# Designing an antibody Fv against a DUF2188 protein

The target was a DUF2188 domain-containing protein from Mesorhizobium sp.: MKFIDAVAKEAANHAPTSVEIFSDSGHWYCRVRRGDEKTRPMGPYTKQQAERIQEARRMLIAESGTSRIMFE

The starting Fv, numbered sequentially along each chain, was: VH: QVQLVQSGAEVRKPGASVTVSCKTSGYTFLDYWTVWVRQAPGQGLEWMGVINTYTGTTYFAQKFKGRVTLTRDTSTSTVFMELSSLRSDDTAIYYCARLRVYLRGGVWILTIDFWGQGTLVTVSS VL: DIVMTQSPLSLPVTPGEAASISCRSSQSLLYKRGNQVLDWYLQKPGQSPQLLIYLASERFTGVPHRFSGSGSGTEFTLKISRVEAEDVGVYYCMQILDGITFGQGTKVEIK

In silico complex, binder last:
């Protein structure tokens, strides 16, 4: 395994992450935060939709980590 | 702003050990790894090892495995490099540097962006 | 081990002149999604190295636009469009794909 891949694997497995939802002008959005990095907000959603997406994202991260997530 | 401040110059005899400290400020210590690189007089740059300050996991250049120990103290945001079984050809300036490990377009990228001021270690009989 | 070879090793320049430094790697530095994992550093006299260019062509924060990097695979170039007195020092290329290795350095000085 190349050095960059070993580091990448450790970073993906050990970076603290959270899945946030928030509202703006009556619309709801979802994003993933890892340290100082965050994804582009996904949305707009209803509140119920954002909550469902939040839970689905938490489950995916718990199962597979953050290696497939596009942080900006 | 971002600073890595290293301990002062050291003089040692062959066979001894030396420890260089690297105190960091201006950034979240646990979010960045720390790299150690040395430079013998009049020579180029040589990587020694790296520590993940969050987990304490280390990786070493093959040349230095078994002689280099990297540790960190998270309460003081400080990294320590110990080099043992010193020889005269270990005389060099030793640098710590910040390694940024981040996702860019879905790919993990590694960038050494800020360096300490260097610590001269002289090994002579 | 990926060997990094720079040329020239010494580059005397007149202020205002363009400068070009080459770096060759013994293996391709192409990584995922087209990333060329090659960085450039400047070590000014008596100073620590400072990052100039990362990923072959990206200027680090605060680096003047007279510095540019290019290349792919095993061949890379750093260009300084108009050398200034403050640009003197030793330039190093570096790869971090498989371990960390530096080129031998290119000493740029005013003639």
């Amino acid at each position: 395994m190349k050095f960059i891949d070993a580091v990448a694997k450790e970073a993906a497995n050990h970076a603290p992450t959270s899945v946030e939802i928030f509202s703006d002008s009556g619309h709801w959005y979802c994003r993933v935060r890892r340290g100082d990095e965050k994804t582009r907000p996904m949305g707009p959603y209803t509140k119920q939709q954002a909550e469902r997406i939040q839970e689905a994202r938490r489950m995916l991260i718990a199962e597979s980590g953050t290696s497939r997530i596009m942080f900006e | 702003q971002v600073q890595l401040v290293q301990s002062g110059a050291e003089v040692r005899k062959p066979g001894a050990s030396v420890t260089v400290s690297c105190k960091t400020s201006g950034y979240t210590f646990l979010d960045y790894w720390t790299v150690w690189v040395r430079q013998a007089p009049g020579q180029g740059l040589e990587w020694m090892g790296v520590i993940n300050t969050y987990t304490g996991t280390t990786y070493f250049a093959q040349k230095f495995k078994g002689r280099v120990t990297l540790t960190r103290d998270t309460s003081t945001s400080t990294v320590f490099m110990e080099l043992s079984s010193l020889r005269s050809d270990d005389t060099a300036i030793y640098y710590c540097a910040r390694l940024r490990v981040y996702l860019r377009g879905g790919v993990w990228i590694l960038t050494i962006d800020f360096w300490g001021q260097g610590t001269l270690v002289t090994v002579s009989s | 081990d990926i060997v990094m070879t720079q040329s020239p090793l010494s580059l005397p320049v007149t202020p205002g002149e363009a400068a070009s430094i080459s770096c060759r790697s013994s293996q391709s530095l192409l990584y995922k999604r087209g990333n060329q994992v090659l960085d450039w550093y400047l070590q000014k006299p008596g100073q620590s190295p400072q990052l100039l260019i990362y990923l072959a062509s990206e200027r680090f924060t605060g680096v003047p636009h007279r510095f540019s990097g290019s290349g792919s695979g095993t061949e890379f170039t750093l260009k300084i469009s108009r050398v200034e007195a403050e640009d003197v020092g030793v330039y190093y290329c570096m790869q971090i794909l498989d371990g960390i290795t530096f080129g031998q350095g290119t000493k740029v000085e005013i003639k």

Every structure and effect on binding described here came from computation rather than experiment.

## The heavy chain around target Glu10

Trial 1, heavy W33Y + T55L, had an essentially neutral predicted effect. Heavy Trp33 had packed against target Val7 and Glu10; tyrosine kept the former contact and hydrogen-bonded to Glu10. Leucine at heavy 55 gave up threonine's bond to that glutamate, so the changes may have offset each other. The pose shifted, and the starting sequence remained the working design.

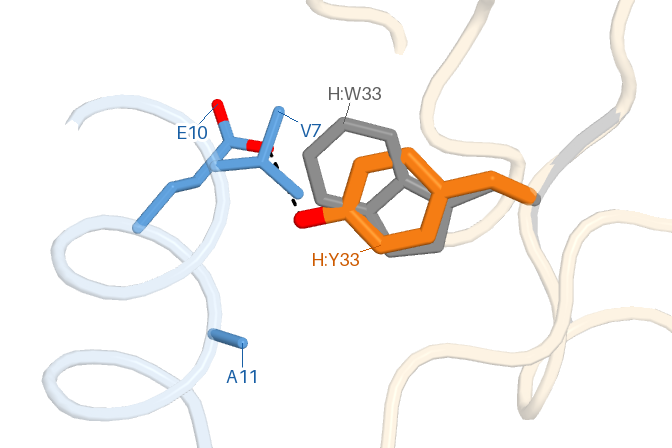
Heavy W33Y beside target Val7, Glu10 and Ala11, with the old binder overlaid on the new pose (old side chain gray, new orange, target blue). The close-ups each come from a single predicted structure, whose polar contacts are dashed; the text counts only contacts that most of the models share.

In trial 2, heavy W33F + light G99K was expected to hurt. Heavy Phe33 retained only target Val7, while light Lys99, like glycine, merely grazed target Phe3. Heavy Thr55 and Thr57 also lost their hydrogen bonds to target Glu10, plausibly leaving its carboxylate short of partners.

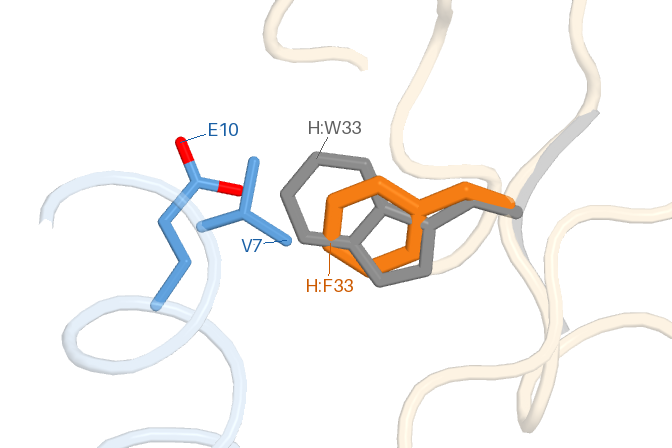
Heavy W33F near target Val7 and Glu10, with the old binder overlaid.

## Heavy CDR3 and the light-chain loops

Trial 3, heavy R100N + G105N, outperformed the working design in silico and replaced it. Heavy Arg100 had lacked a stable contact, whereas asparagine hydrogen-bonded to target Arg58, perhaps also relieving repulsion between arginines. Heavy Gly105 had only brushed target Met70. Asparagine there reached a target strand, pairing backbones with Ile21, packing against Phe22 and bonding to the Ser23 backbone. As the pose shifted, heavy Asp31 and Tyr32 engaged target Arg58, and heavy Arg98 formed a salt bridge with target Glu55. Neither mutation could be credited alone.

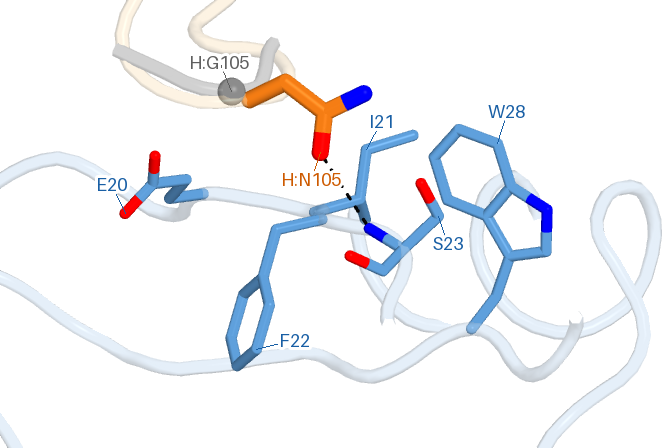
Heavy G105N beside target Glu20, Ile21, Phe22, Ser23 and Trp28, with the old binder overlaid.

The predicted effect of trial 4, heavy R104V + light Y54D, was negative. Heavy Arg104 had lain against target Ile21 and Trp28, but the shorter valine reached only Trp28. In the light framework, Tyr54 had hydrogen-bonded to target Glu51. Aspartate gained a salt bridge to target Lys47 but sat near Glu51, where repulsion may have outweighed the gain.

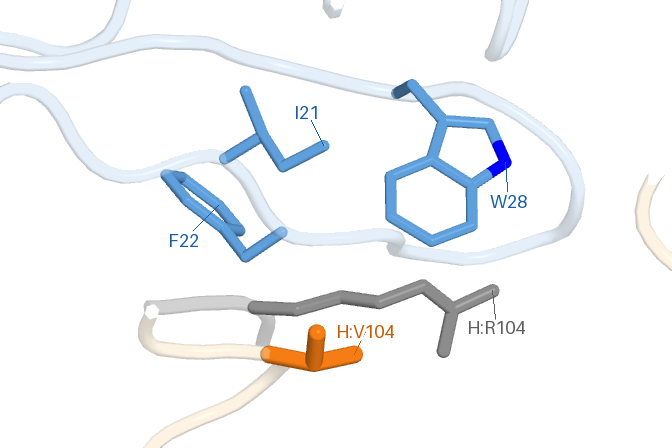
Heavy R104V with target Ile21, Phe22 and Trp28.

Trial 5 combined heavy W33Y + light L97I, giving what was expected to be a weaker binder. Heavy Tyr33 again traded packing on target Glu10 for a hydrogen bond. Light Ile97 kept leucine's packing and backbone bond with target Ile4 and added a backbone bond to Phe3, while light Asp98 lost its own bond to Phe3. These exchanges did not clearly explain the decline.

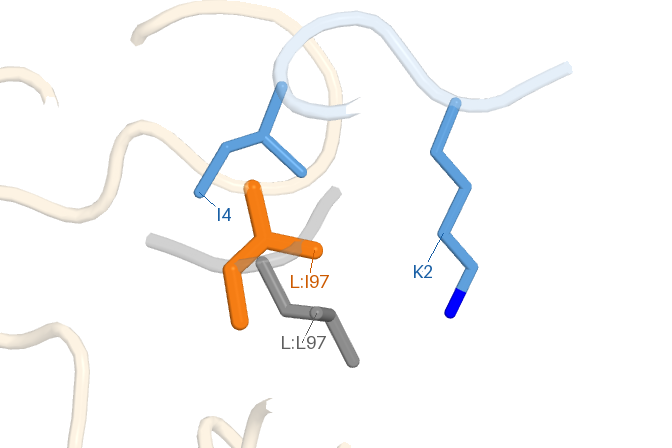
Light L97I beside target Lys2 and Ile4.

Heavy V101F + light L97I, in trial 6, underperformed in silico. The bulkier heavy Phe101 left valine's partner, target Val7, for Ala11 and made a backbone bond to target Arg58. Light Ile97 bonded to the target backbone but no longer packed against Ile4. Heavy Thr55 and Thr57 released target Glu10, suggesting a poorer fit along that helix.

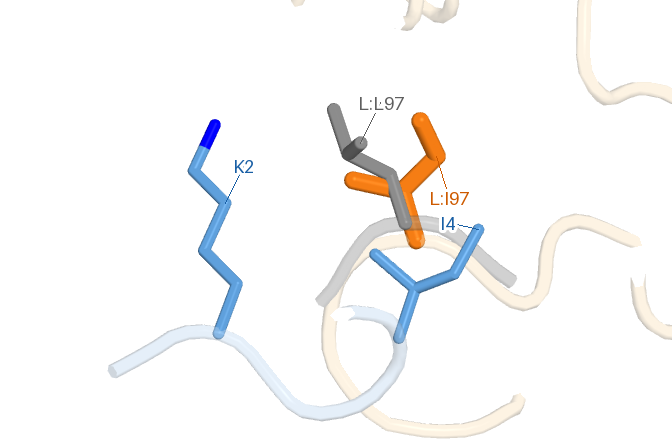
Light L97I with target Lys2 and Ile4.

Trial 7, heavy R98N + light Y31R, was expected to hurt greatly. Asparagine at heavy 98 lost the salt bridge to target Glu55 and found no substitute. Light Arg31 still packed against target Ile4, and replaced tyrosine's packing and hydrogen bond at target Asp5 with a salt bridge. That new charge pair apparently could not cover the losses.

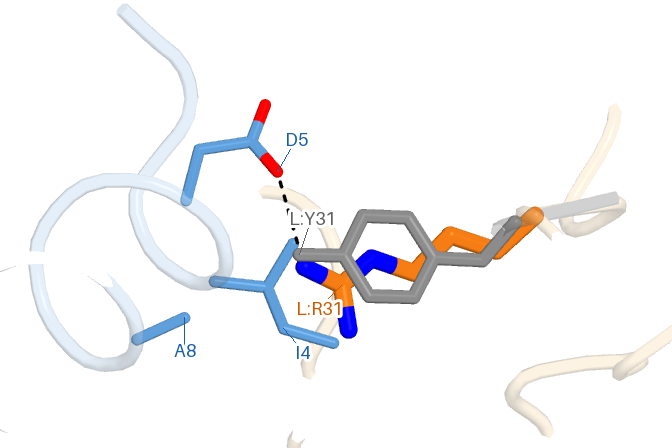
Light Y31R near target Ile4, Asp5 and Ala8.

For heavy R98M + light L97Y, trial 8, the predicted effect was strongly negative. Methionine, long but uncharged, also abandoned target Glu55. Light Tyr97 preserved leucine's contacts with target Ile4 and added packing against Lys2. With little lost there, the missing heavy Arg98 salt bridge was the likelier cause.

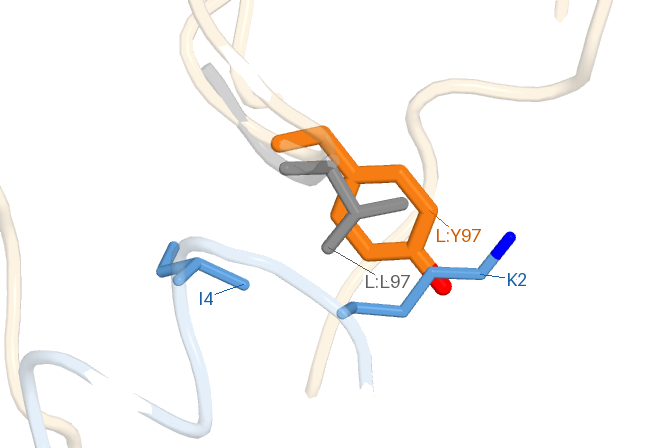
Light L97Y beside target Lys2 and Ile4.

## Heavy CDR1 and other loops facing the helices

Trial 9, heavy T28I + Y59W, yielded an Fv expected to be a weaker binder. Heavy Ile28 packed against target Met59 and Ala62, which threonine had scarcely reached. Tryptophan at heavy 59 kept target Phe3 but lost tyrosine's contact with Ala6 and its hydrogen bond to Glu10. That hydroxyl may have mattered more than the added nonpolar contact.

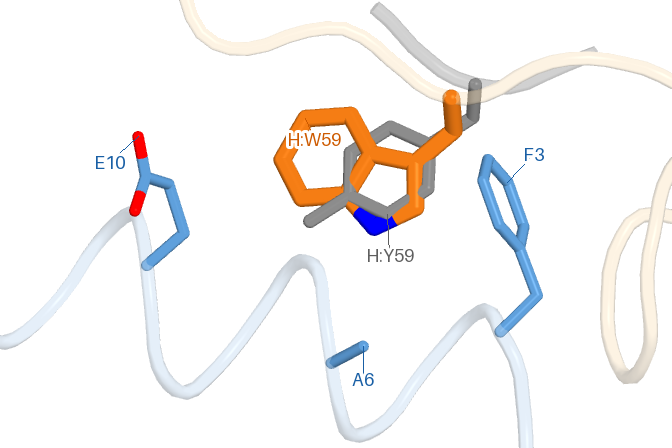
Heavy Y59W with target Phe3, Ala6 and Glu10.

In trial 10, heavy D31K + light L97I underperformed in silico. Heavy Asp31 had bonded through its backbone to target Arg58; lysine made no lasting contact, possibly repelled by the arginine. Light Ile97 behaved as in trial 5. The pose moved, separating heavy Tyr32 and Asn100 from target Arg58, and heavy Arg98 from target Glu55.

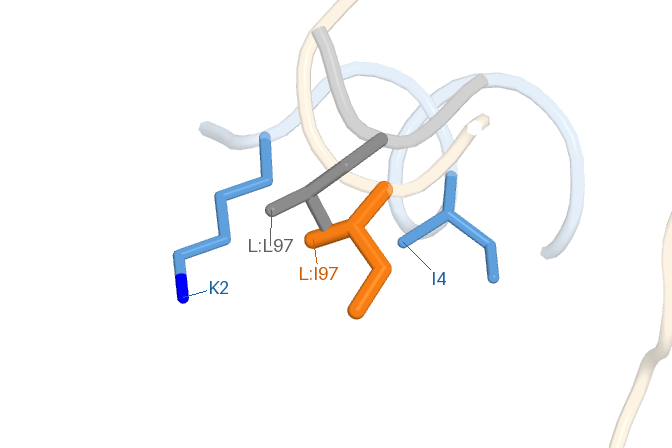
Light L97I near target Lys2 and Ile4.

Heavy R98L + L110Y was expected to hurt severely in trial 11. The complex could not be modelled reliably, leaving the new contacts unknown. Leucine could not have supplied heavy Arg98's salt bridge, and tyrosine may have crowded the space where heavy Leu110 had met target Phe3, Ile4 and Val7.

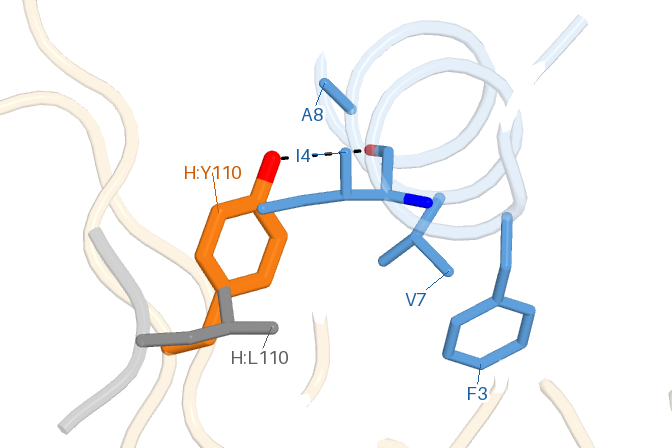
Heavy L110Y with target Phe3, Ile4, Val7 and Ala8.

Trial 12, heavy D31G + Y102K, had a negative predicted effect. Heavy Gly31 lost the backbone bond to target Arg58 and only skimmed Pro16 and Gly35. Heavy Tyr102 had packed against target Gln54, whereas lysine lay against Glu37 without a salt bridge. Both changes probably loosened the hold on the helix carrying Gln54 and Arg58.

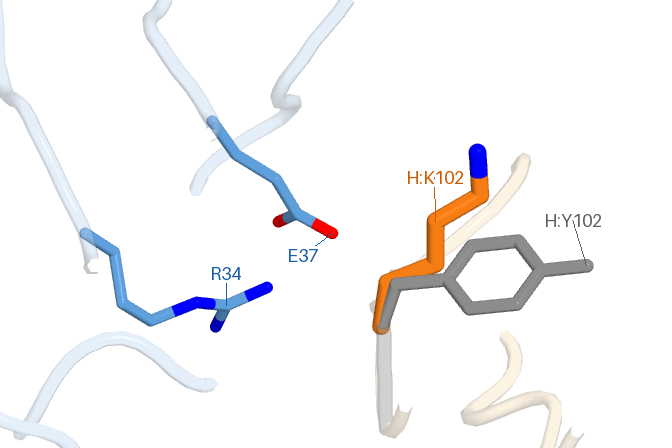
Heavy Y102K near target Arg34 and Glu37, with the old binder overlaid.

## The CDR2 loops and the face around target Phe3

Light E58D + D98L, trial 13, was expected to help and became the working design. The shorter aspartate at light 58 kept the salt bridge to target Lys47 and added packing against it. Light Leu98 stayed against target Lys2 but gave up aspartate's hydrogen bond to the Phe3 backbone, which light Leu97 now bonded instead. Closer packing, or one less charge to strip of water, may have contributed.

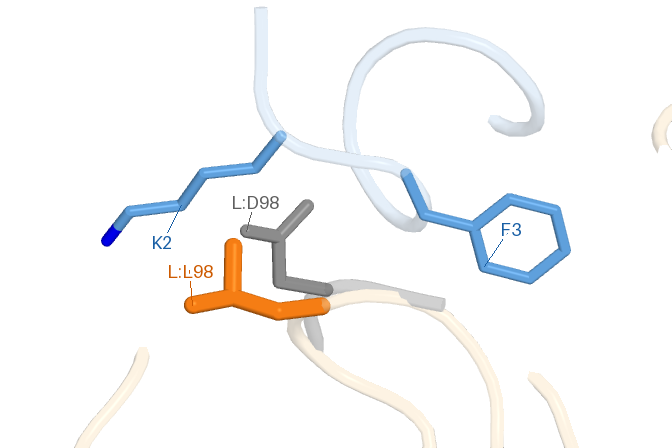
Light D98L beside target Lys2 and Phe3.

Trial 14 introduced heavy T28V + V101I, and the result underperformed in silico. Heavy Val28 packed against target Met59 and Ala62 more than threonine had. Heavy Ile101 retained target Val7 and made a backbone bond to Arg58. No contact was lost, so the contacts left this outcome unexplained.

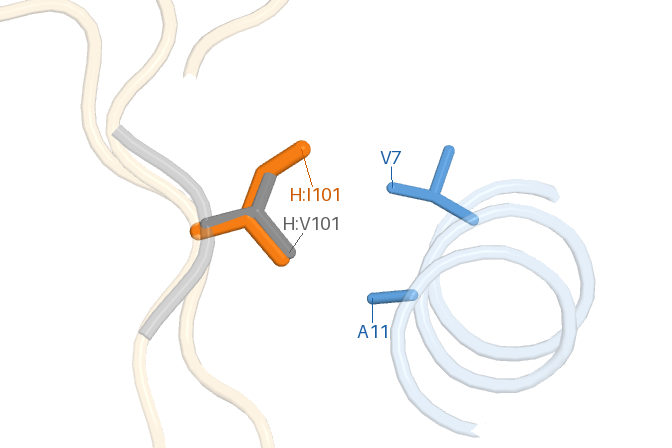
Heavy V101I with target Val7 and Ala11.

In trial 15, heavy W33M + light I96L was expected to make little difference, and the working design stayed. Heavy Met33 kept target Val7 but not Glu10, while light residue 96 moved from target Phe3 to Ile4. Heavy Tyr59 gained contact with Val7, so the nonpolar packing seemed to have been redistributed at little cost.

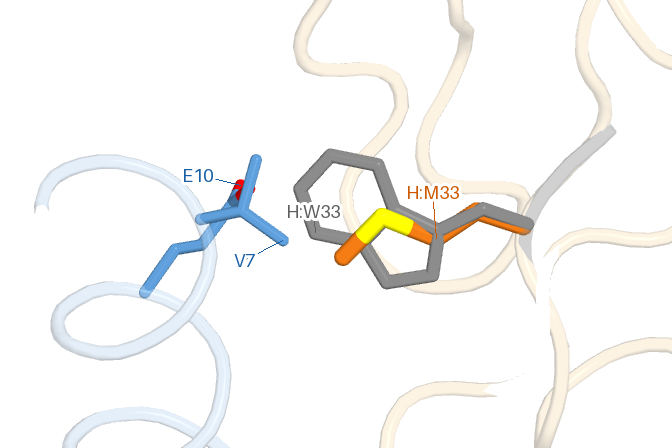
Heavy W33M near target Val7 and Glu10.

The predicted effect of heavy T55D + light F60Y, trial 16, was positive, and both mutations were carried forward. Heavy Thr55 had hydrogen-bonded to target Glu10. Aspartate instead bonded to and packed against target His14, at the price of a like charge near Glu10. Light Phe60 had grazed target Gln48, and tyrosine made no persistent contact. The histidine interaction was the likelier benefit, although it was never tested alone.

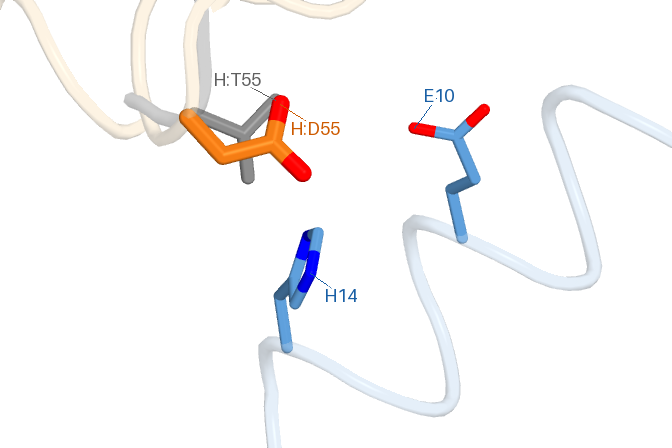
Heavy T55D beside target Glu10 and His14.

Trial 17, heavy G26T + light D58Y, was expected to be a much weaker binder. Heavy Gly26 had just brushed target Met59, and threonine had no stable partner. Tyrosine at light 58 forfeited both packing and salt bridge with target Lys47. The pose shifted and heavy Asp31 and Tyr32 left target Arg58, perhaps because that charge anchor, or glycine's backbone freedom, was gone.

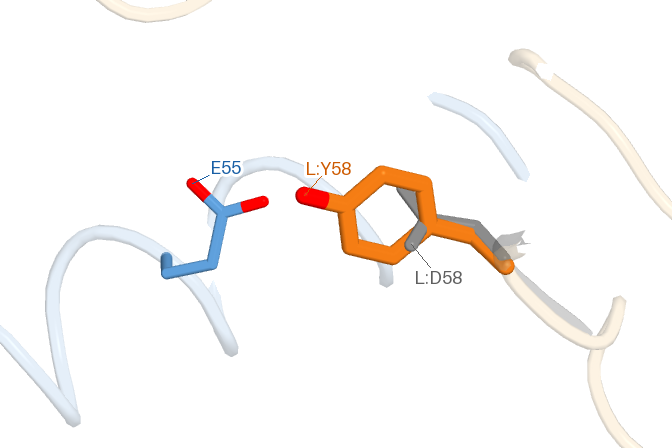
Light D58Y with target Glu55, with the old binder overlaid.

## What the target wants from a binder

The best design came from trial 16 and carried heavy T55D + R100N + G105N and light E58D + F60Y + D98L. It far outperformed the start in silico, with a confidently predicted interface.

Its sequence was: VH: QVQLVQSGAEVRKPGASVTVSCKTSGYTFLDYWTVWVRQAPGQGLEWMGVINTYDGTTYFAQKFKGRVTLTRDTSTSTVFMELSSLRSDDTAIYYCARLNVYLRNGVWILTIDFWGQGTLVTVSS VL: DIVMTQSPLSLPVTPGEAASISCRSSQSLLYKRGNQVLDWYLQKPGQSPQLLIYLASDRYTGVPHRFSGSGSGTEFTLKISRVEAEDVGVYYCMQILLGITFGQGTKVEIK

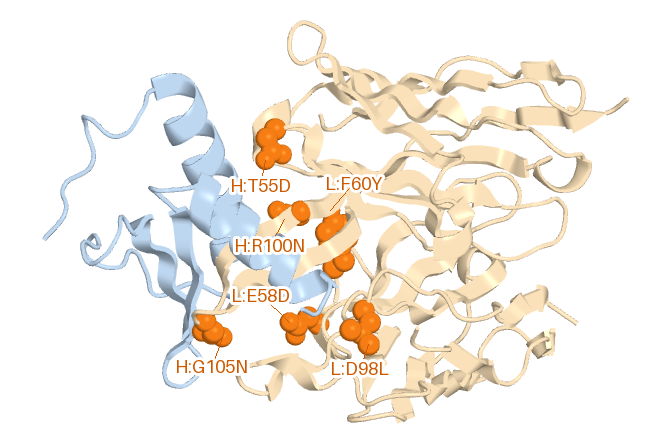
The final complex, with the target pale blue, the binder pale orange and side chains that differ from the start as orange spheres.

The predictions favored nonpolar cover for target Phe3, Ile4 and Val7, supplied by heavy Trp47, Val50, Val101 and Leu110 and light Ile96 and Leu97. Heavy Trp108 covered the alanines farther along that helix. Target Glu10 suited hydrogen-bond donors such as heavy Asn52 and Tyr59, and target His14 paired with heavy Asp55. Heavy position 33 tolerated tyrosine or methionine in the combinations tried.

Elsewhere, the predictions favored complementary charges: heavy Arg98 for target Glu55, an acid at light 58 for target Lys47, and light Lys32 for target Asp5. Target Arg58 was met by neutral heavy Asn100 and the heavy Asp31 backbone, while heavy Asn105 fitted the target strand from Ile21 to Ser23.

Because mutations came in pairs, the warnings rested on patterns. Every variant that removed heavy Arg98 or the light 58 acid fared far worse in silico, and every replacement of heavy Asp31, heavy Val101 or light Leu97 accompanied a decline, as did larger nonpolar contact at heavy 28. The predictions favored preserving the charge pairs and the snug fit over simply adding bulk.